Replacements in an antibody Fv against a DUF2249 protein

The target was a DUF2249 domain-containing protein from Candidatus Thioglobus, modelled with this sequence: MQEIDVRDFPPCEPLEISLKAAQALQGVERVKIIHKQIPYPLFEMLKTQGFKYTLEEKSANLFHVIISKG

The starting binder was an antibody Fv with these heavy and light variable domains: VH: EVKLQESGPGLVAPSQSLSITCTVSGFSPTSYAVNWVRQPPGKGLEWLGMIIGVRVTFYNSALKSRLSISKDNSKSQVFLKMNSLQTDDTARYYCARRRYRGGKIRKFYWGQGTSVTVSS VL: DIELTQSPASLAVSLGQRATISCRASKSISFEGINYMFWYQQKPGQPPKLLIYLHNNRFSGVPDRFWGSGSGTDFTLNIHPVEEEDAATYYCQHGLGSPRTFGAGTKLEIK

The site centred on a target loop running through D8, F9, P10 and P11, and on the following helix, which presented E13, E16, I17, K20 and A21. At the start, heavy CDR-H2 lay against the helix, F9 and the strand residue I4, with a backbone hydrogen bond to Q2 and a salt bridge to E29. Heavy CDR-H3 met D8 and P10. The light chain covered the two prolines, and light R100 formed a salt bridge with target E13.

Binder residues are always marked heavy or light, and all others belong to the target. Numbering is sequential along each chain and follows no antibody scheme. Every structure and outcome here was computed, and none was checked by experiment. A script chose the replacements and made each variant from the running best.

1. Heavy Y100->N came out ahead of the starting design in the prediction and became the running best. The tyrosine, in CDR-H3, had rested against target D8 and P10, whereas the asparagine kept only the D8 contact. Losing a contact does not explain a gain, though a smaller side chain may have let CDR-H3 settle more comfortably against the target loop.

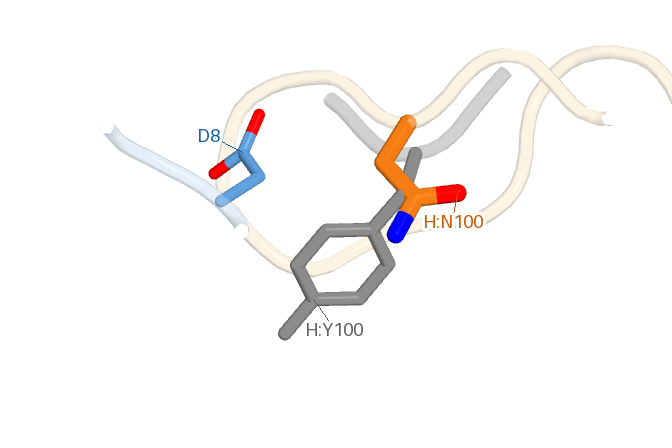
Heavy Y100->N beside target D8, with the old binder laid onto the new pose, the old side chain gray, the new one orange and the target residue blue. Here and below, any dashes link polar atoms that lie close in one sampled model; the text counts only contacts that most of the models share.

2. With heavy I52->Y, heavy G103->Y and light G97->D together, predicted affinity fell, and the variant was dropped. Heavy Y52 still met target F9 and I17. Heavy Y103 lay on P10 and P11, giving up the glycine's backbone hydrogen bond to D8, and light D97 only grazed E16. The whole pose shifted, and heavy V54 lost its bond to Q2, heavy R55 its packing with Q26, and light Y36 its packing with P11. The added bulk probably displaced the binder, but no single replacement could be blamed.

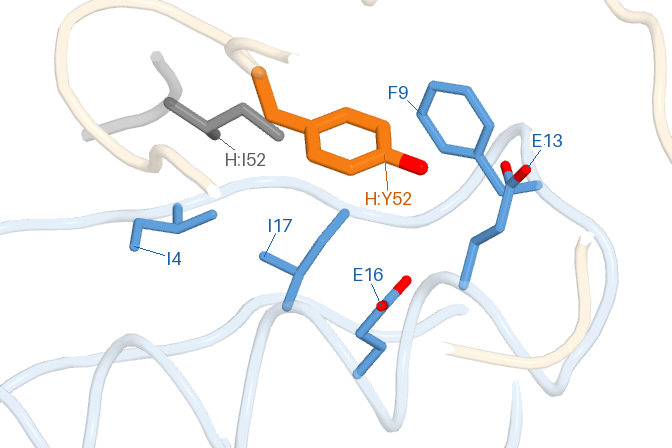
Heavy I52->Y among target I4, F9, E13, E16 and I17.

3. The combination of heavy F58->E, heavy G103->A and light F31->Y came out far behind in the prediction. It could not be placed reliably on the target, so only the old contacts offered clues. Heavy F58 had covered E16, I17 and K20 on the helix, heavy G103 had bonded to D8, and light F31 had sat on P11. A carboxylate beside hydrophobic I17 and acidic E16 was a plausible cause, although it was never tested alone.

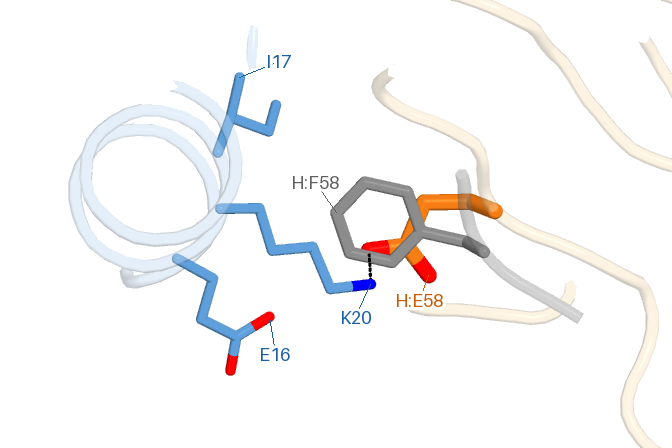
Heavy F58->E with target E16, I17 and K20.

4. Heavy V56->H, heavy N100->K and light G97->F were made together, and predicted affinity fell steeply. Here too the binding geometry was left uncertain. Heavy V56 had fitted against target I17, K20 and A21, where a larger, more polar histidine may have lacked room. Heavy N100 had touched D8 and light G97 had skimmed P10 and E13, so either of those replacements could also have contributed.

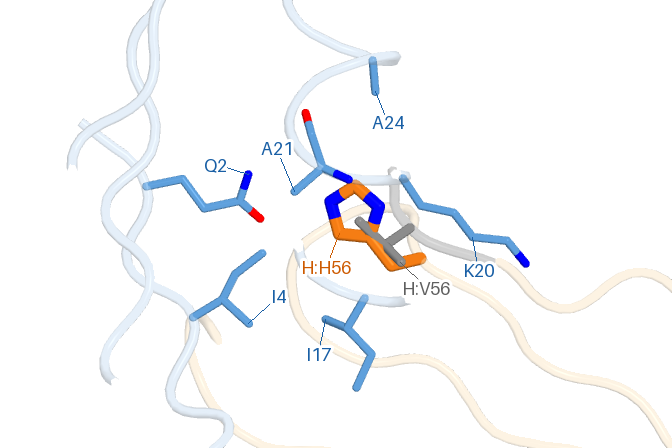
Heavy V56->H with target Q2, I4, I17, K20, A21 and A24.

5. Light G97->V alone left predicted affinity about level, and the running best kept its glycine. This CDR-L3 position had been in glancing contact with target P10 and E13, and the valine only brushed E13. Heavy N100 picked up a hydrogen bond to the D8 backbone, without evident benefit. The position seemed to accept a modest side chain while having little use for it.

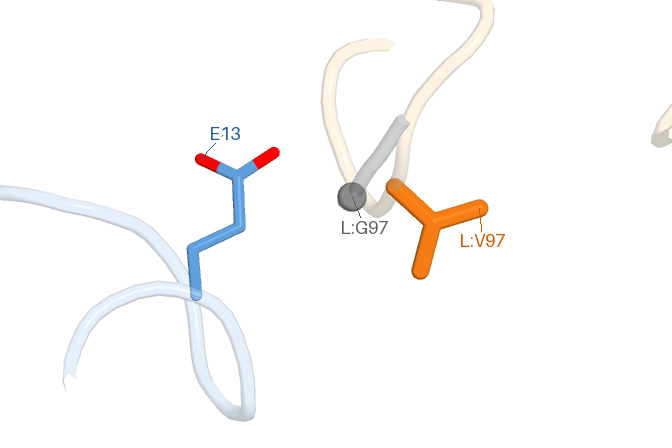
Light G97->V next to target E13.

6. Pairing heavy I52->R with heavy T57->S put the variant far behind in the prediction. No trustworthy pose emerged. The isoleucine had lain on target F9 and I17, and a long, charged arginine would be expected to suit that hydrophobic patch poorly. Heavy T57 had bonded to K20 through the backbone, which serine could in principle also do, so the arginine was the likelier cause.

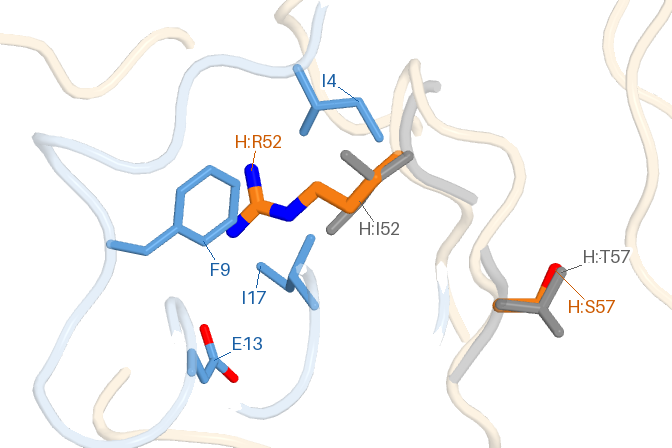
Heavy I52->R and heavy T57->S, with the variant laid onto the earlier design's pose near target I4, F9, E13 and I17.

7. After heavy G53->A and light L96->Y, predicted affinity rose, and both were carried forward. The glycine in CDR-H2 had scarcely reached target Q2 and I4, while the alanine packed against I4. The tyrosine in CDR-L3 took over the leucine's contact with P11, and aromatic rings generally stack well on proline. Heavy V56 came away from I17. Either replacement, or both, could have supplied the gain.

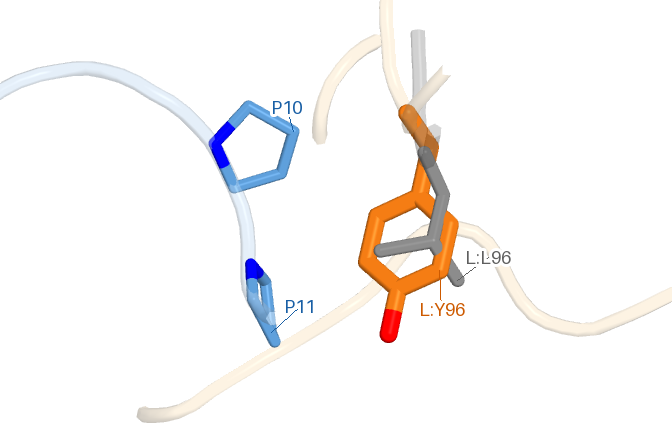
Light L96->Y beside target P10 and P11.

8. A variant carrying heavy V56->Y, heavy G102->H and light F31->Y came out far behind the new running best in the prediction. Its position on the target could not be established. Before the change, heavy V56 had rested on K20 and A21, heavy G102 had made a backbone hydrogen bond to D8, and light F31 had covered P11. As in variant 4, a ring at heavy 56 may have been too large. However, light F31->Y had also been part of variant 3, so it could not be cleared.

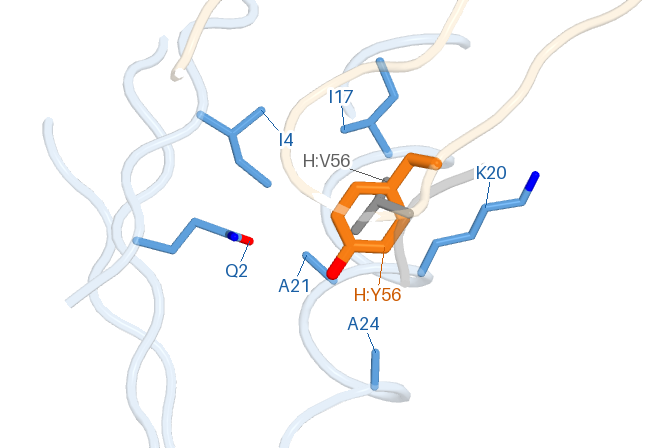
Heavy V56->Y with target Q2, I4 and the helix residues I17, K20, A21 and A24.

9. Heavy I52->V, heavy N100->M and heavy R106->E together came out ahead in the prediction, giving a new running best. The valine preserved the contacts with target F9 and I17. Heavy N100 had by then no consistent partner, whereas the methionine reached F9, a good match for a flexible hydrophobic side chain. Heavy 106 made no lasting contact before or after. Elsewhere, heavy R98 gained a hydrogen bond to the D8 backbone and packing against F9. Heavy A53 now packed against Q2 in place of heavy V54, and heavy S31 lost a bond to the E3 backbone. Better enclosure of F9 was a reasonable explanation, though the replacements were not separated.

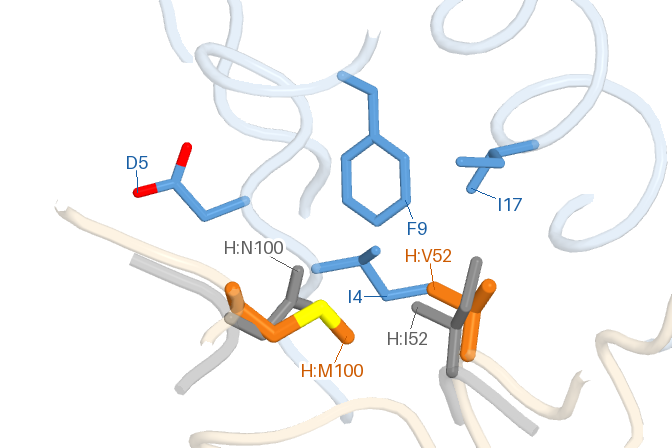
Heavy I52->V and heavy N100->M with target I4, D5, F9 and I17.

10. When heavy R101->L was combined with light F31->I, predicted affinity fell sharply. The arginine had formed salt bridges with target D5 and D8 and had lain against R7, despite their like charges. The leucine made only a faint contact with D8. Light I31 still covered P11, but light Y96 slipped off that proline and heavy R98 let go of D8 and F9. Removing the positive charge between the aspartates probably accounted for much of the fall, with the light chain's share unresolved.

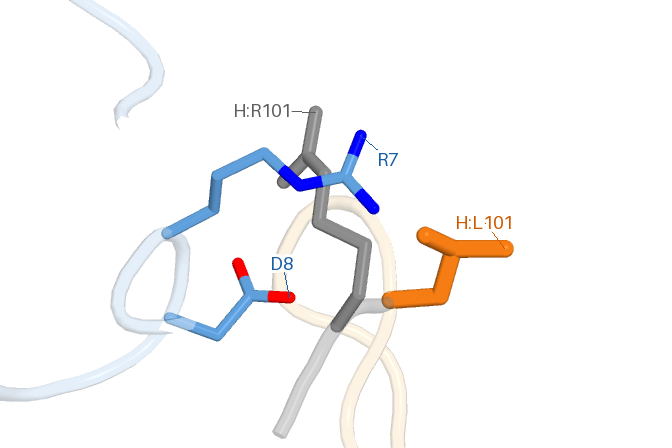
Heavy R101->L near target R7 and D8, with the old binder laid onto the new pose.

11. The single replacement heavy V54->K came out behind in the prediction. The backbone hydrogen bond to target Q2 survived, and the changes appeared at other residues. Heavy A53 lost its packing with Q2, heavy R55 moved from Q26 to A24, and heavy R98 lost its bond to the D8 backbone. Exchanging a short, branched side chain for a long, charged one may have altered how CDR-H2 sat.

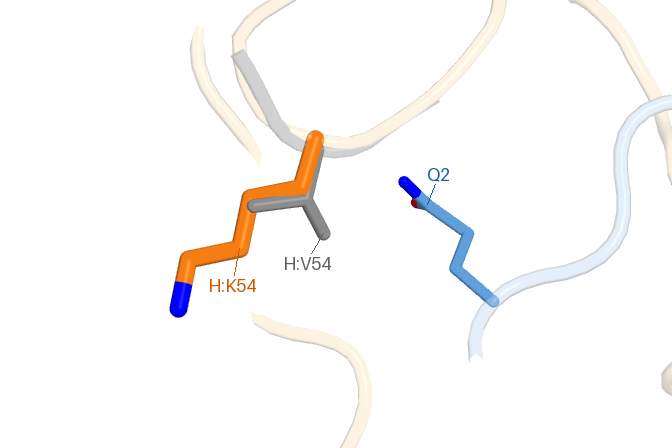
Heavy V54->K beside target Q2.

12. With light G95->S, predicted affinity fell. Glycine and serine alike were only at the edge of contact with target P10, so the local contacts did not explain the result. Heavy R98, however, lost both its bond to the D8 backbone and its packing against F9. Even a small side chain here in CDR-L3 may have disturbed the neighbouring CDR-H3.

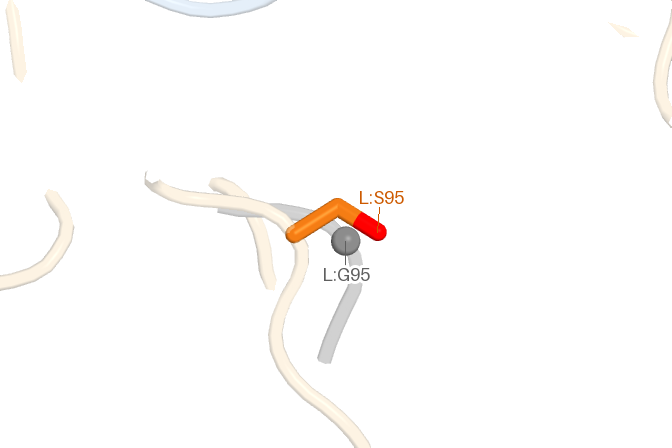
Light G95->S, with no target residue close enough to be drawn.

13. Heavy T57->A, heavy F58->L, heavy G103->N and light F31->W went in together, and predicted affinity rose, so all four were kept. The leucine retained the phenylalanine's contacts with target E16, I17 and K20 and added E13, while the tryptophan stayed on P11. Heavy M50 now reached F9, and heavy V56 shifted from K20 to I4. Against these gains, the backbone bonds from heavy 57 to K20 and from heavy 103 to D8 disappeared, as did the packing of heavy R55 with Q26. Closer hydrophobic packing apparently outweighed those losses, but the credit belonged to the set.

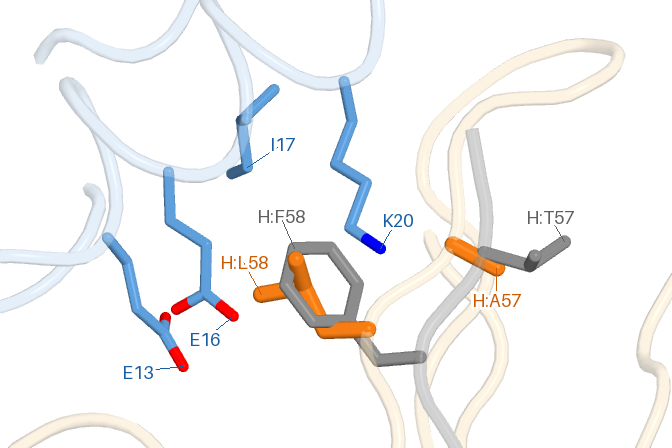
Heavy F58->L and heavy T57->A against target E13, E16, I17 and K20.

14. The variant with heavy L58->Y and heavy I105->Y came out far behind in the prediction. Heavy Y58 held target I17 and K20 but gave up E13 and E16, and heavy 105 had no stable contact in either form. Heavy V56 lost I4 and heavy R98 lost D8 and F9, which new packing of heavy R55 with Q26 and light Y96 with P10 did not offset. Phenylalanine had been accommodated at heavy 58 earlier, so the ring alone was an unlikely explanation. The hydroxyl, the altered surroundings or an indirect effect of heavy Y105 could have been responsible.

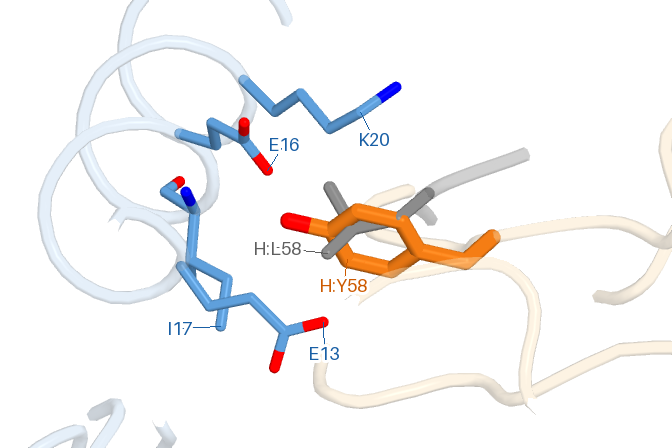
Heavy L58->Y against target E13, E16, I17 and K20.

15. On making heavy G102->D alone, predicted affinity fell. The backbone hydrogen bond to target D8 remained, but the new carboxylate sat close to that of D8. Heavy R98 again lost its contacts with D8 and F9, and heavy V56 left I4. Charge repulsion was the simplest reading, perhaps compounded by the loss of glycine's flexibility.

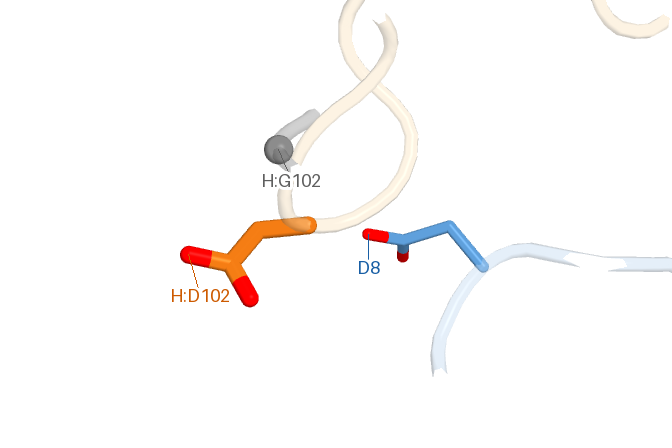
Heavy G102->D beside target D8, with the old binder laid onto the new pose.

16. Heavy A53->I with heavy R98->Y brought a large fall in predicted affinity. The isoleucine touched target Q2 and I4 just as alanine had. The tyrosine found no regular partner, whereas the arginine had bonded to the D8 backbone and lain against F9. Heavy M100 also lost F9, heavy R101 lost its packing with D5, and heavy V56 moved from I4 back to K20. The losses in CDR-H3 pointed toward the arginine's removal, although crowding at heavy 53 may have added to them.

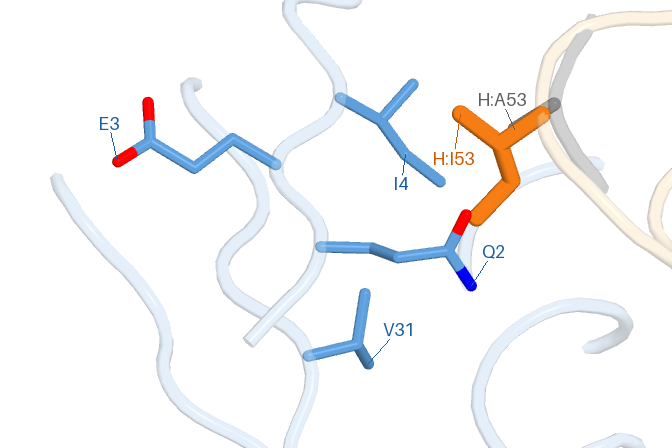
Heavy A53->I among target Q2, E3, I4 and V31.

The best design overall was variant 13, which also carried the changes from variants 7 and 9, the methionine at heavy 100 having superseded the asparagine of variant 1. It came out far ahead of the start in the prediction, with a confidently modelled interface.

Its sequence was: VH: EVKLQESGPGLVAPSQSLSITCTVSGFSPTSYAVNWVRQPPGKGLEWLGMIVAVRVALYNSALKSRLSISKDNSKSQVFLKMNSLQTDDTARYYCARRRMRGNKIEKFYWGQGTSVTVSS VL: DIELTQSPASLAVSLGQRATISCRASKSISWEGINYMFWYQQKPGQPPKLLIYLHNNRFSGVPDRFWGSGSGTDFTLNIHPVEEEDAATYYCQHGYGSPRTFGAGTKLEIK

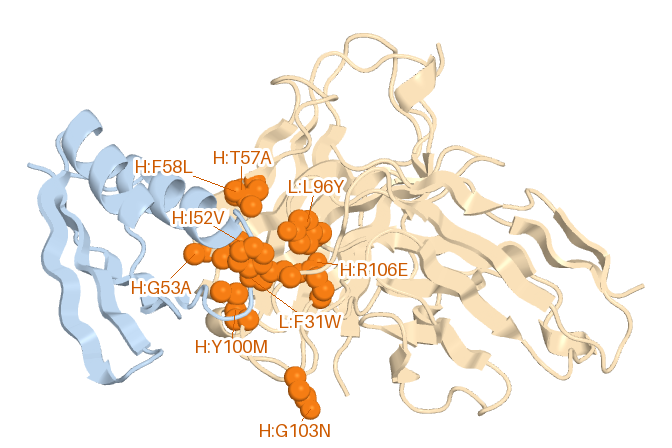
The whole final complex, with the target pale blue, the binder pale orange and the side chains that differ from the start as orange spheres.

On this target, the predictions favored compact hydrophobic side chains in CDR-H2 over I4, F9 and the helix. Heavy V52 sat on F9 and I17, heavy A53 on Q2 and I4, heavy V56 on I4 and A21, and heavy L58 along the helix, while heavy M50 and heavy M100 closed around F9. On the prolines, the favored design placed aromatic rings, namely light W31, light Y36 and light Y96.

Around that core, the predictions favored arginines facing the target's acids and backbone. Heavy R101 paired with D5 and D8, and heavy R98 held the D8 backbone and F9, contacts that were repeatedly lost in variants that came out behind. Heavy R55 paired with E29 and light R100 with E13, though neither was varied. Backbone hydrogen bonds from heavy V54 to Q2, heavy G102 to D8 and light S98 to E13 completed the rim.

Single replacements argued against an acid at heavy 102, lysine at heavy 54 and serine in place of glycine at light 95. Less certainly, because they came in combinations, the predictions disfavored removing either arginine at heavy 98 or 101, adding charge or bulk at heavy 52, placing isoleucine at heavy 53 or rings at heavy 56, and using glutamate or tyrosine at heavy 58.